# Nanobody design review: Ner DNA-binding protein

The target was the Ner winged helix-turn-helix DNA-binding domain-containing protein from Pseudomonadota.

Target sequence: MKNTREDWHPADIIAAIRKKGSTLTALSRDSGLGASTLSNTLSRRWPKGELIIATMIGVPAWEIWPSRYYNANGELVVPKLRPPKAEA

Starting nanobody, numbered sequentially along the chain: EVQLLESGGGEVQPGGSLRLSCAASGFTVKDFLMSWYRQAPGKQREWVSTIFIGGLLRYAESVKGRFTISRDNAKNTLYLQMSSLRAEDTAVYYCAAANLGRDTWYPYDYWGQGTLVTVKP

Predicted starting complex, target first:
């Protein structure tokens, strides 16, 4: 497996956001979400929440959450654009 | 139909400046998280900059102080102002948009086709 490290601890994620001058709550609001919504990312897969947090920290999401982005063969699964037209 | 169309790429001397544009149709840029990415030949696609819905700006360390992301909500257009360009900035630049209210596997819902920036040796 290319990445043998565990996911970042939630406390380390929160600290990294604070070091960039924000908070999980403020970042959630700046993303157009309810104040507590982004915290769901700490406990479950949510690629858009992962995007928000990874972008704030400046580190790829698969570095923060290897378990969510690597498959059983140890290969990185890069998110692909999903056509949005079917959502209407 | 949703489209993102980048423009403004070209050849430039080291130390020069370019402004990239990303014209959006089919959605309102102010309601989306908007990002620039770039991909140099033989490299992985690299995050460059993001403007959050609330206006917060983020930059990759390699471009901080040299690049400025902005949006013009009246023109529904995202911009990347690039200054002090270096050879390592040579890449295809892509804009991308994320509808954060959507529960999808993909972090970004839409990508542009890209615009080439070449910084001459």
């Amino acid at each position: 497996m290319k990445n043998t490290r565990e996911d970042w601890h939630p406390a380390d994620i929160i600290a990294a956001i604070r070091k960039k001058g924000s908070t999980l709550t403020a970042l959630s609001r700046d993303s157009g979400l309810g104040a507590s919504t982004l915290s769901n990312t700490l406990s479950r897969r949510w690629p858009k929440g992962e995007l928000i947090i990874a972008t704030m920290i400046g580190v790829p999401a698969w570095e923060i959450w290897p378990s969510r982005y690597y498959n059983a063969n140890g290969e990185l699964v890069v998110p692909k654009l999903r056509p949005p037209k079917a959502e209407a | 139909e949703v489209q993102l169309l980048e423009s403004g790429g070209g050849e430039v001397q080291p130390g020069g400046s370019l402004r990239l544009s990303c014209a959006a149709s089919g959605f309102t840029v102010k309601d989306f998280l908007m990002s620039w990415y770039r991909q140099a030949p033989g490299k992985q696609r690299e995050w460059v900059s993001t403007i959050f819905i609330g206006g917060l700006l983020r930059y990759a360390e390699s471009v901080k102080g040299r690049f400025t992301i902005s949006r013009d909500n009246a023109k529904n257009t995202l911009y990347l102002q690039m200054s002090s360009l270096r050879a390592e900035d040579t890449a295809v630049y892509y804009c991308a948009a994320a509808n954060l209210g959507r529960d999808t596997w993909y972090p970004y819902d839409y990508w542009g086709q890209g615009t080439l920036v070449t910084v001459k040796p």

All structures and binding effects here were predicted by a model, and experiments might show something different.

## CDR3 beside target Lys48 and Leu51

The first design changed the binder's arginine 102 to aspartate, and the swap was predicted to be neutral. Both the old and the new residue only grazed target Lys48. Reversing a charge near a lysine might seem useful, but this CDR3 side chain was probably too peripheral for it to matter. The starting design was kept.

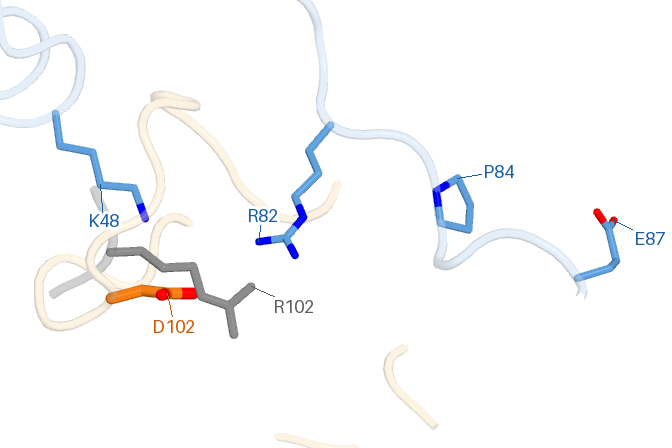
Arginine 102 (gray) to aspartate (orange), with target Lys48, Arg82, Pro84 and Glu87 in blue. Only one of the repeated predictions is pictured each time, with dashes for its possible hydrogen bonds; the description keeps to bonds found in a majority of the models.

Changing tyrosine 108 to lysine gave a design that ranked far lower than the start. The tyrosine had rested against Leu51 on a target helix, whereas the lysine variant could not be placed reliably on the target. Its contacts were therefore unknown, though a charged amine was probably a poor substitute for an aromatic ring beside a leucine. Tyr108 stayed in the binder.

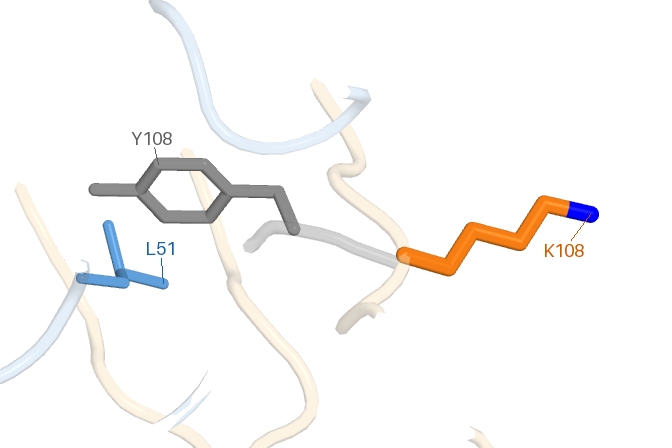
Tyrosine 108 to lysine, with target Leu51.

## CDR2 near target Met56

A swap of leucine 56 to histidine ranked level with the start. The leucine had leaned on target Met56; the histidine did too, and also touched target Gly21 and hydrogen-bonded to its backbone.

The pose shifted as well. Binder Arg45 reached target Pro84 and the backbone of Arg82, and binder Phe52 met target Asp30. Meanwhile, binder Gly54 lost its backbone hydrogen bond to Asp30, and binder Pro107 left target Pro79. The gains and losses may have cancelled, and the swap was not carried forward.

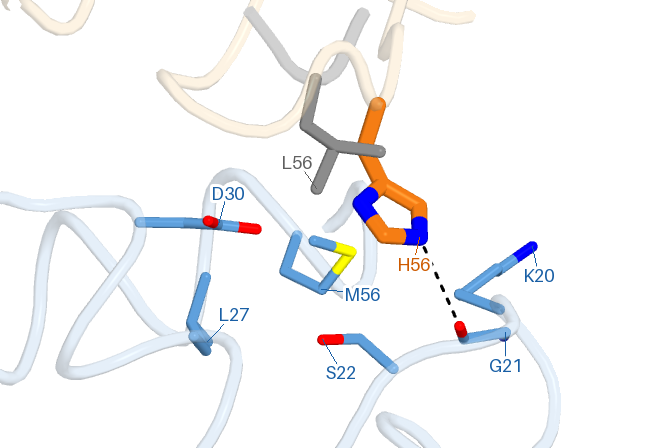
Leucine 56 to histidine, with target Lys20, Gly21, Ser22, Leu27, Asp30 and Met56.

## CDR3 around target Pro47 and Lys48

For asparagine 99 to glutamate, the predicted effect was negligible. Each residue hydrogen-bonded to target Lys48 through its own backbone, which a new side chain need not disturb. The added carboxylate formed no salt bridge with the lysine, and the asparagine was retained.

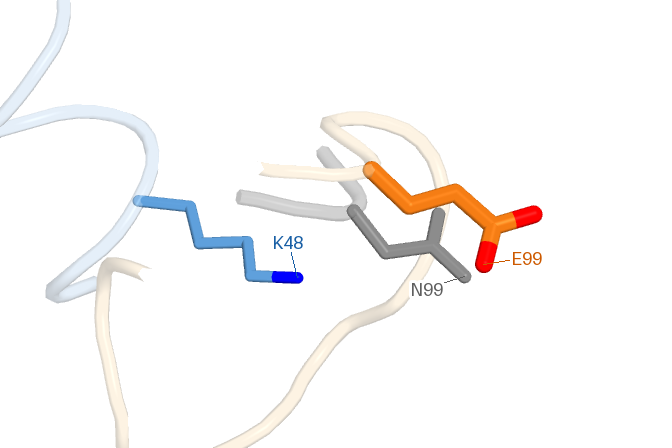
Asparagine 99 to glutamate, with target Lys48.

The next design combined tryptophan 105 to phenylalanine with aspartate 109 to glutamate, and it ranked about the same as the start. The tryptophan had brushed target Pro47 and Pro79, while the smaller ring brushed only Pro47. Glutamate preserved the aspartate's salt bridge to target Lys48. Both swaps conserved the local chemistry, which plausibly explained the result, and neither was adopted.

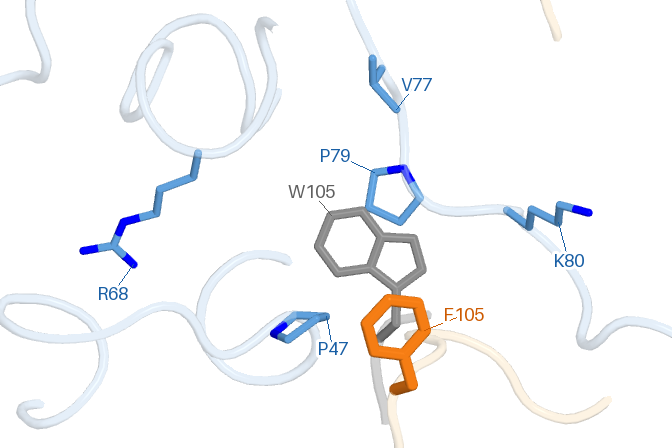
Tryptophan 105 to phenylalanine, with target Pro47, Arg68, Val77, Pro79 and Lys80.

## CDR2 between target Asp30 and Met56

Shortening leucine 56 to valine was predicted to be neutral. The leucine's packing against target Met56 gave way to glancing contact with Met56 and Asp30. Elsewhere, binder Arg58 settled against target Lys20, and binder Thr104 hydrogen-bonded to target Lys48. Together with the histidine result, this suggested that the leucine's particular fit mattered little. The start remained the best design so far.

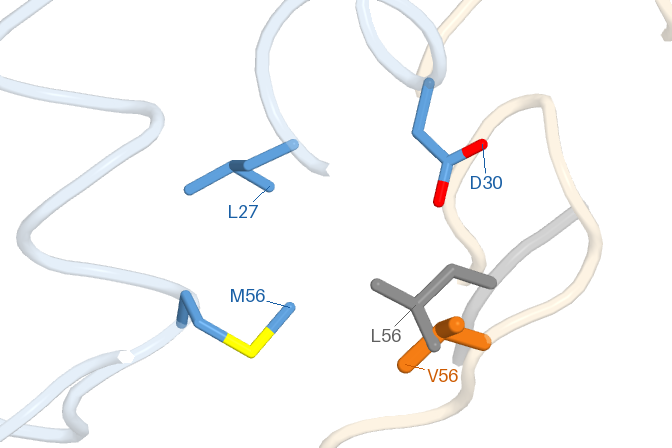
Leucine 56 to valine, with target Leu27, Asp30 and Met56.

## The middle of CDR3

With arginine 102 to asparagine, the modelled interface neither improved nor deteriorated. The asparagine hydrogen-bonded to target Lys48, which the arginine had scarcely reached, and binder Arg58 gained a bond to the backbone of target Thr55. Hydrogen bonds that compete with water often yield little, as may have happened here. The swap was set aside.

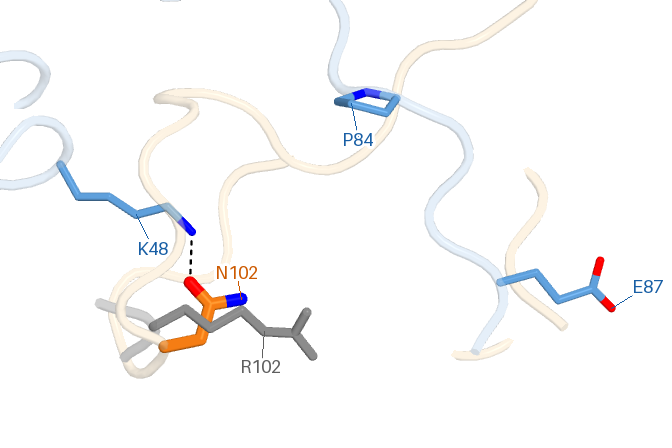
Arginine 102 to asparagine, with target Lys48, Pro84 and Glu87.

Tryptophan 105 to glutamate was then paired with proline 107 to tryptophan. This design ranked higher and became the best design so far. Position 105 traded faint contact with target Pro47 and Pro79 for a salt bridge to target Arg45. At 107, the proline had lain against target Pro47, Leu51 and Pro79. The tryptophan kept those partners, extended to Ala61, Trp62, Tyr69 and Leu81, and hydrogen-bonded to the backbone of Pro47.

The broad indole appeared to fill a largely hydrophobic patch that proline had only partly covered, while glutamate suited its basic neighbour. Neither swap was tested alone, so the credit could not be divided. Both were carried forward.

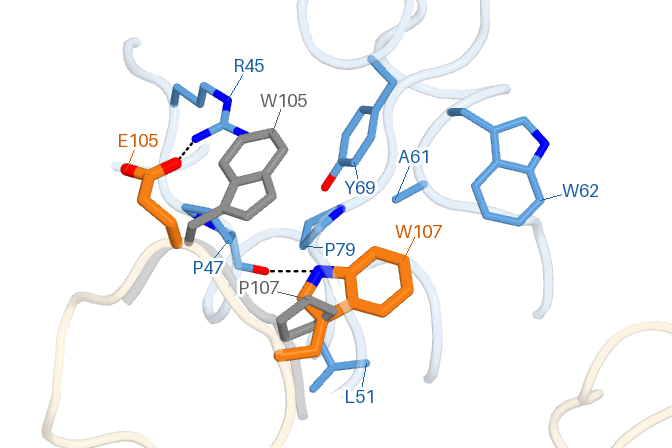
Proline 107 to tryptophan and tryptophan 105 to glutamate, with target Arg45, Pro47, Leu51, Ala61, Trp62, Tyr69 and Pro79.

On this new background, arginine 102 to glutamate had no appreciable predicted effect and was not kept. Like the arginine, the glutamate only skimmed target Lys48. Basic, acidic and uncharged residues had now ranked alike here, suggesting that this side chain contributed little.

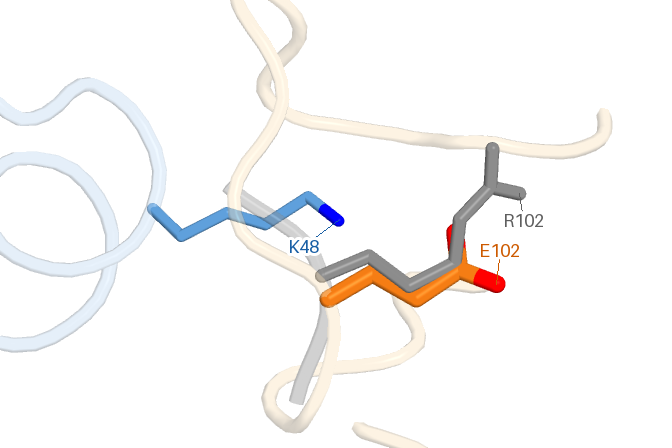
Arginine 102 to glutamate, with target Lys48.

## CDR2 at target Thr55 and Met56

The swap of arginine 58 to tryptophan was predicted to be deleterious. Arginine had lain along target Met56 and hydrogen-bonded to its backbone. Tryptophan touched target Lys20, Thr55 and Met56 and bonded to the backbones of Thr55 and Met56, while binder Phe52 lost contact with target Ile52. That loss may have contributed, but the contacts did not clearly explain the decline. The arginine was retained.

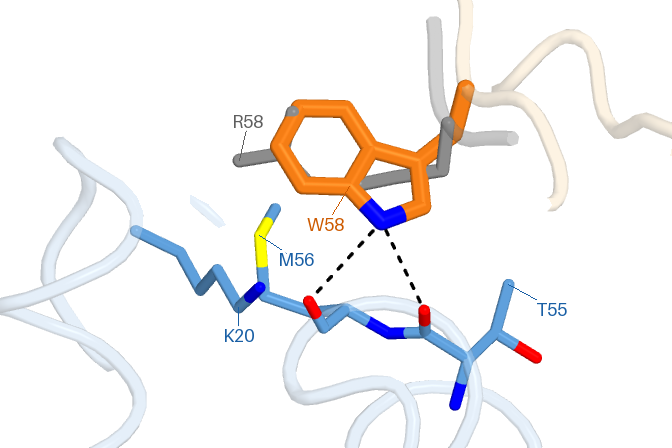
Arginine 58 to tryptophan, with target Lys20, Thr55 and Met56.

## The base of CDR3

Changing asparagine 99 to aspartate left the ranking essentially unchanged, so the best design so far stood. The backbone hydrogen bond to target Lys48 persisted. As with glutamate earlier, the negative charge found no salt bridge, consistent with a position that engaged the target through its main chain.

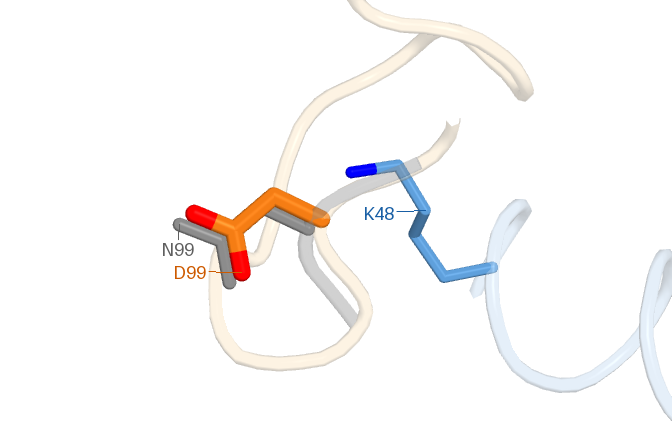
Asparagine 99 to aspartate, with target Lys48.

When asparagine 99 to tryptophan was combined with aspartate 109 to tyrosine, the predicted effect was strongly negative. Both original residues had held target Lys48, the asparagine through its backbone and the aspartate through a salt bridge. The variant yielded no dependable binding pose. Loss of the charge pair, crowding by the large rings, or both could have been responsible, and both swaps were dropped.

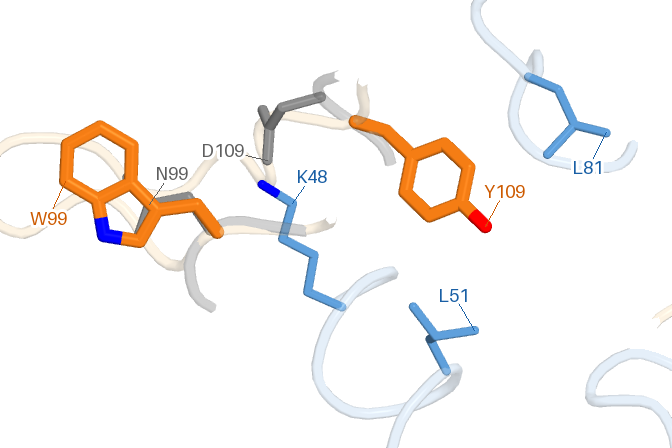
Aspartate 109 to tyrosine and asparagine 99 to tryptophan, laid onto the earlier design's pose, with target Lys48, Leu51 and Leu81.

## CDR2 at target Asp30 and Ser31

With isoleucine 53 to proline, the modelled interface improved, giving a new best design so far. Isoleucine had touched target Ser31 and shared a backbone-to-backbone hydrogen bond with target Asp30. Proline, which has no amide hydrogen, kept only the Ser31 contact. The contacts alone did not account for the gain; one possibility was that the rigid ring held CDR2 in a suitable shape.

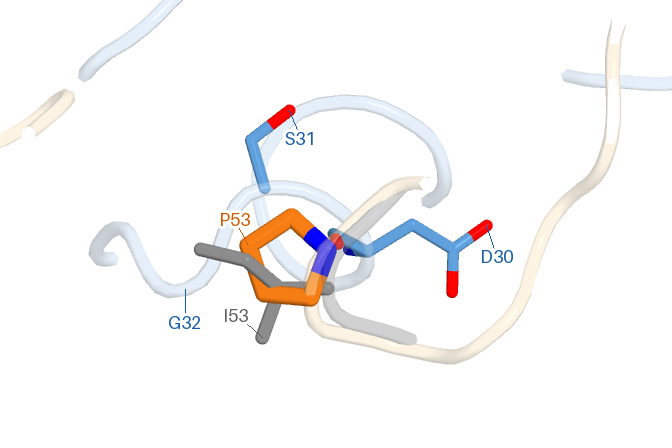
Isoleucine 53 to proline, with target Asp30, Ser31 and Gly32.

Next to that proline, glycine 54 to serine was predicted to be beneficial and was also carried forward. Glycine had offered only a backbone hydrogen bond to target Asp30. Serine preserved it, nestled against the aspartate and added hydrogen bonds to its backbone and side chain, although binder Phe52 lost touch with target Ile52. Having a side chain here may have given a closer fit to the end of the target helix, or a less flexible loop.

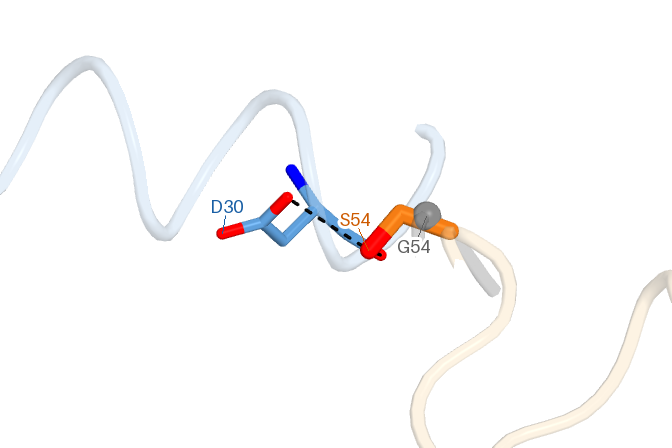
Glycine 54 to serine, with target Asp30.

## CDR3 along the target's C-terminal loop

A design with tyrosine 106 to phenylalanine ranked alongside the best design so far and did not replace it. By this stage, the tyrosine made only light contact with target Pro47, Lys48, Pro79 and Lys80. The phenylalanine lay against Lys80, and the missing hydroxyl appeared to be dispensable.

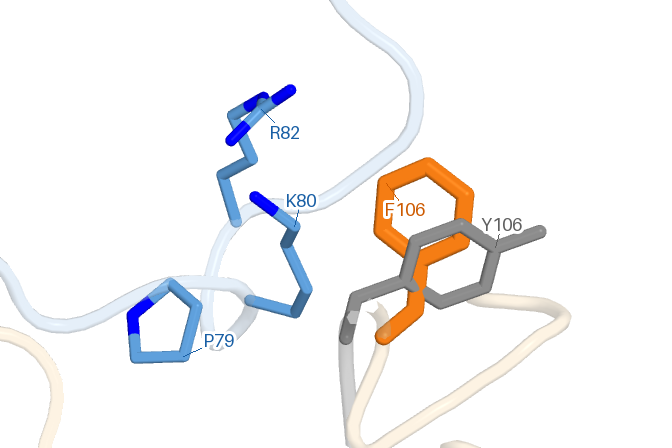
Tyrosine 106 to phenylalanine, with target Pro79, Lys80 and Arg82.

## The CDR2 turn beside target Asp30

Serine 54 to lysine was predicted to be neutral, and the serine stayed. Lysine maintained the backbone-to-backbone bond and the packing with target Asp30 but gave up serine's additional hydrogen bonds. It formed no salt bridge despite its charge. Binder Phe52 gained contact with target Ser31 and Ile52, which may have compensated.

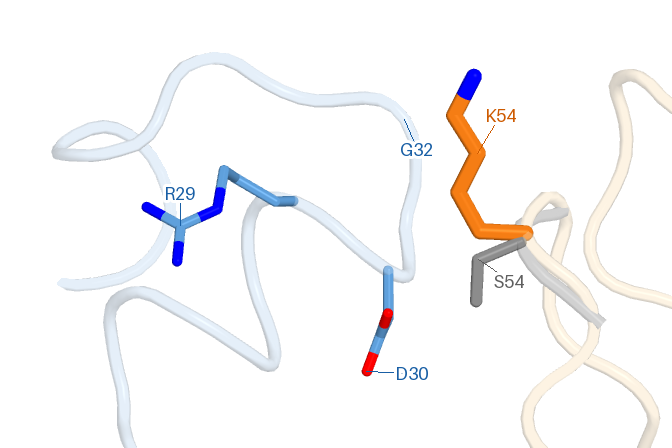
Serine 54 to lysine, with target Arg29, Asp30 and Gly32.

Changing serine 54 to arginine also left the ranking about where it was, and the swap was not adopted. Arginine kept and lost the same Asp30 interactions as lysine, with the same gains at binder Phe52. Since serine, lysine and arginine ranked alike, their shared contact with Asp30, or simply the absence of glycine, seemed a better explanation of the earlier improvement than the hydroxyl alone.

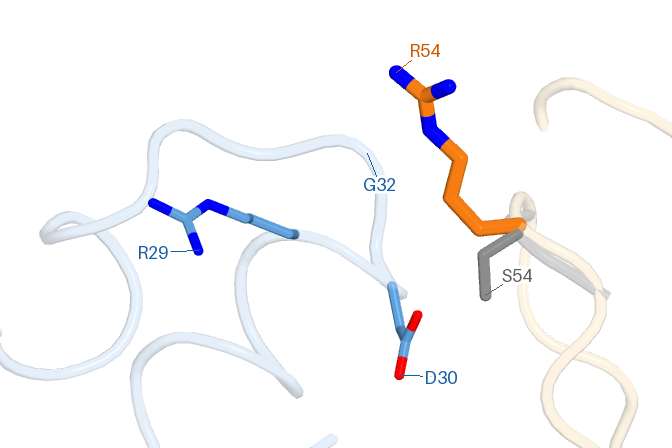
Serine 54 to arginine, with target Arg29, Asp30 and Gly32.

## The whole interface

The best design overall carried isoleucine 53 to proline, glycine 54 to serine, tryptophan 105 to glutamate and proline 107 to tryptophan. It ranked far higher than the start, and its interface was predicted with confidence.

Final nanobody: EVQLLESGGGEVQPGGSLRLSCAASGFTVKDFLMSWYRQAPGKQREWVSTIFPSGLLRYAESVKGRFTISRDNAKNTLYLQMSSLRAEDTAVYYCAAANLGRDTEYWYDYWGQGTLVTVKP

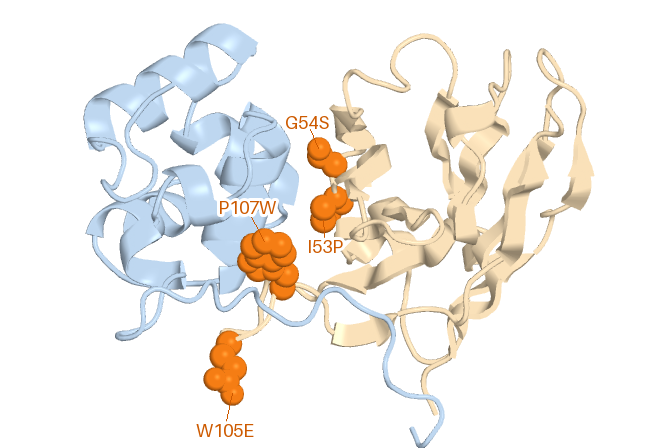
The final complex, with the target in pale blue, the binder in pale orange and the side chains that differ from the start as orange spheres.

In CDR3, the predictions favored aromatic residues against the hydrophobic surface around target Leu51. Binder Tyr108 covered that leucine, and Trp107 spanned target Pro47, Leu51, Ala61, Trp62, Val78, Pro79 and Leu81 while hydrogen-bonding to Tyr69. Trp107 was only assessed together with Glu105, so the evidence supported keeping the pair, although the glutamate's salt bridge was not among the final contacts.

The target's nearby basic residues were met by acids: binder Asp109 paired with Lys48, and binder Asp103 with Arg44. Glutamate was tolerated at 109. Further contacts, never varied, came from binder Leu100 beside target Ser31, Lys48 and Ile52, from binder Trp47, Thr50 and Phe52 around target Thr55, and from binder Arg45 and Trp111 against target Leu81.

In CDR2, the predictions favored proline at 53 beside target Ser31, a side chain at 54 able to lie against target Asp30, and arginine over tryptophan at 58. The swaps tried at binder positions 56, 102 and 106, and acids at 99, made little difference, so an extra hydrogen bond or a nearby opposite charge did not guarantee better predicted binding. The changes most strongly disfavored were lysine in place of the ring at 108, and bulky aromatics at 99 and 109 together, which removed the acidic partner of target Lys48.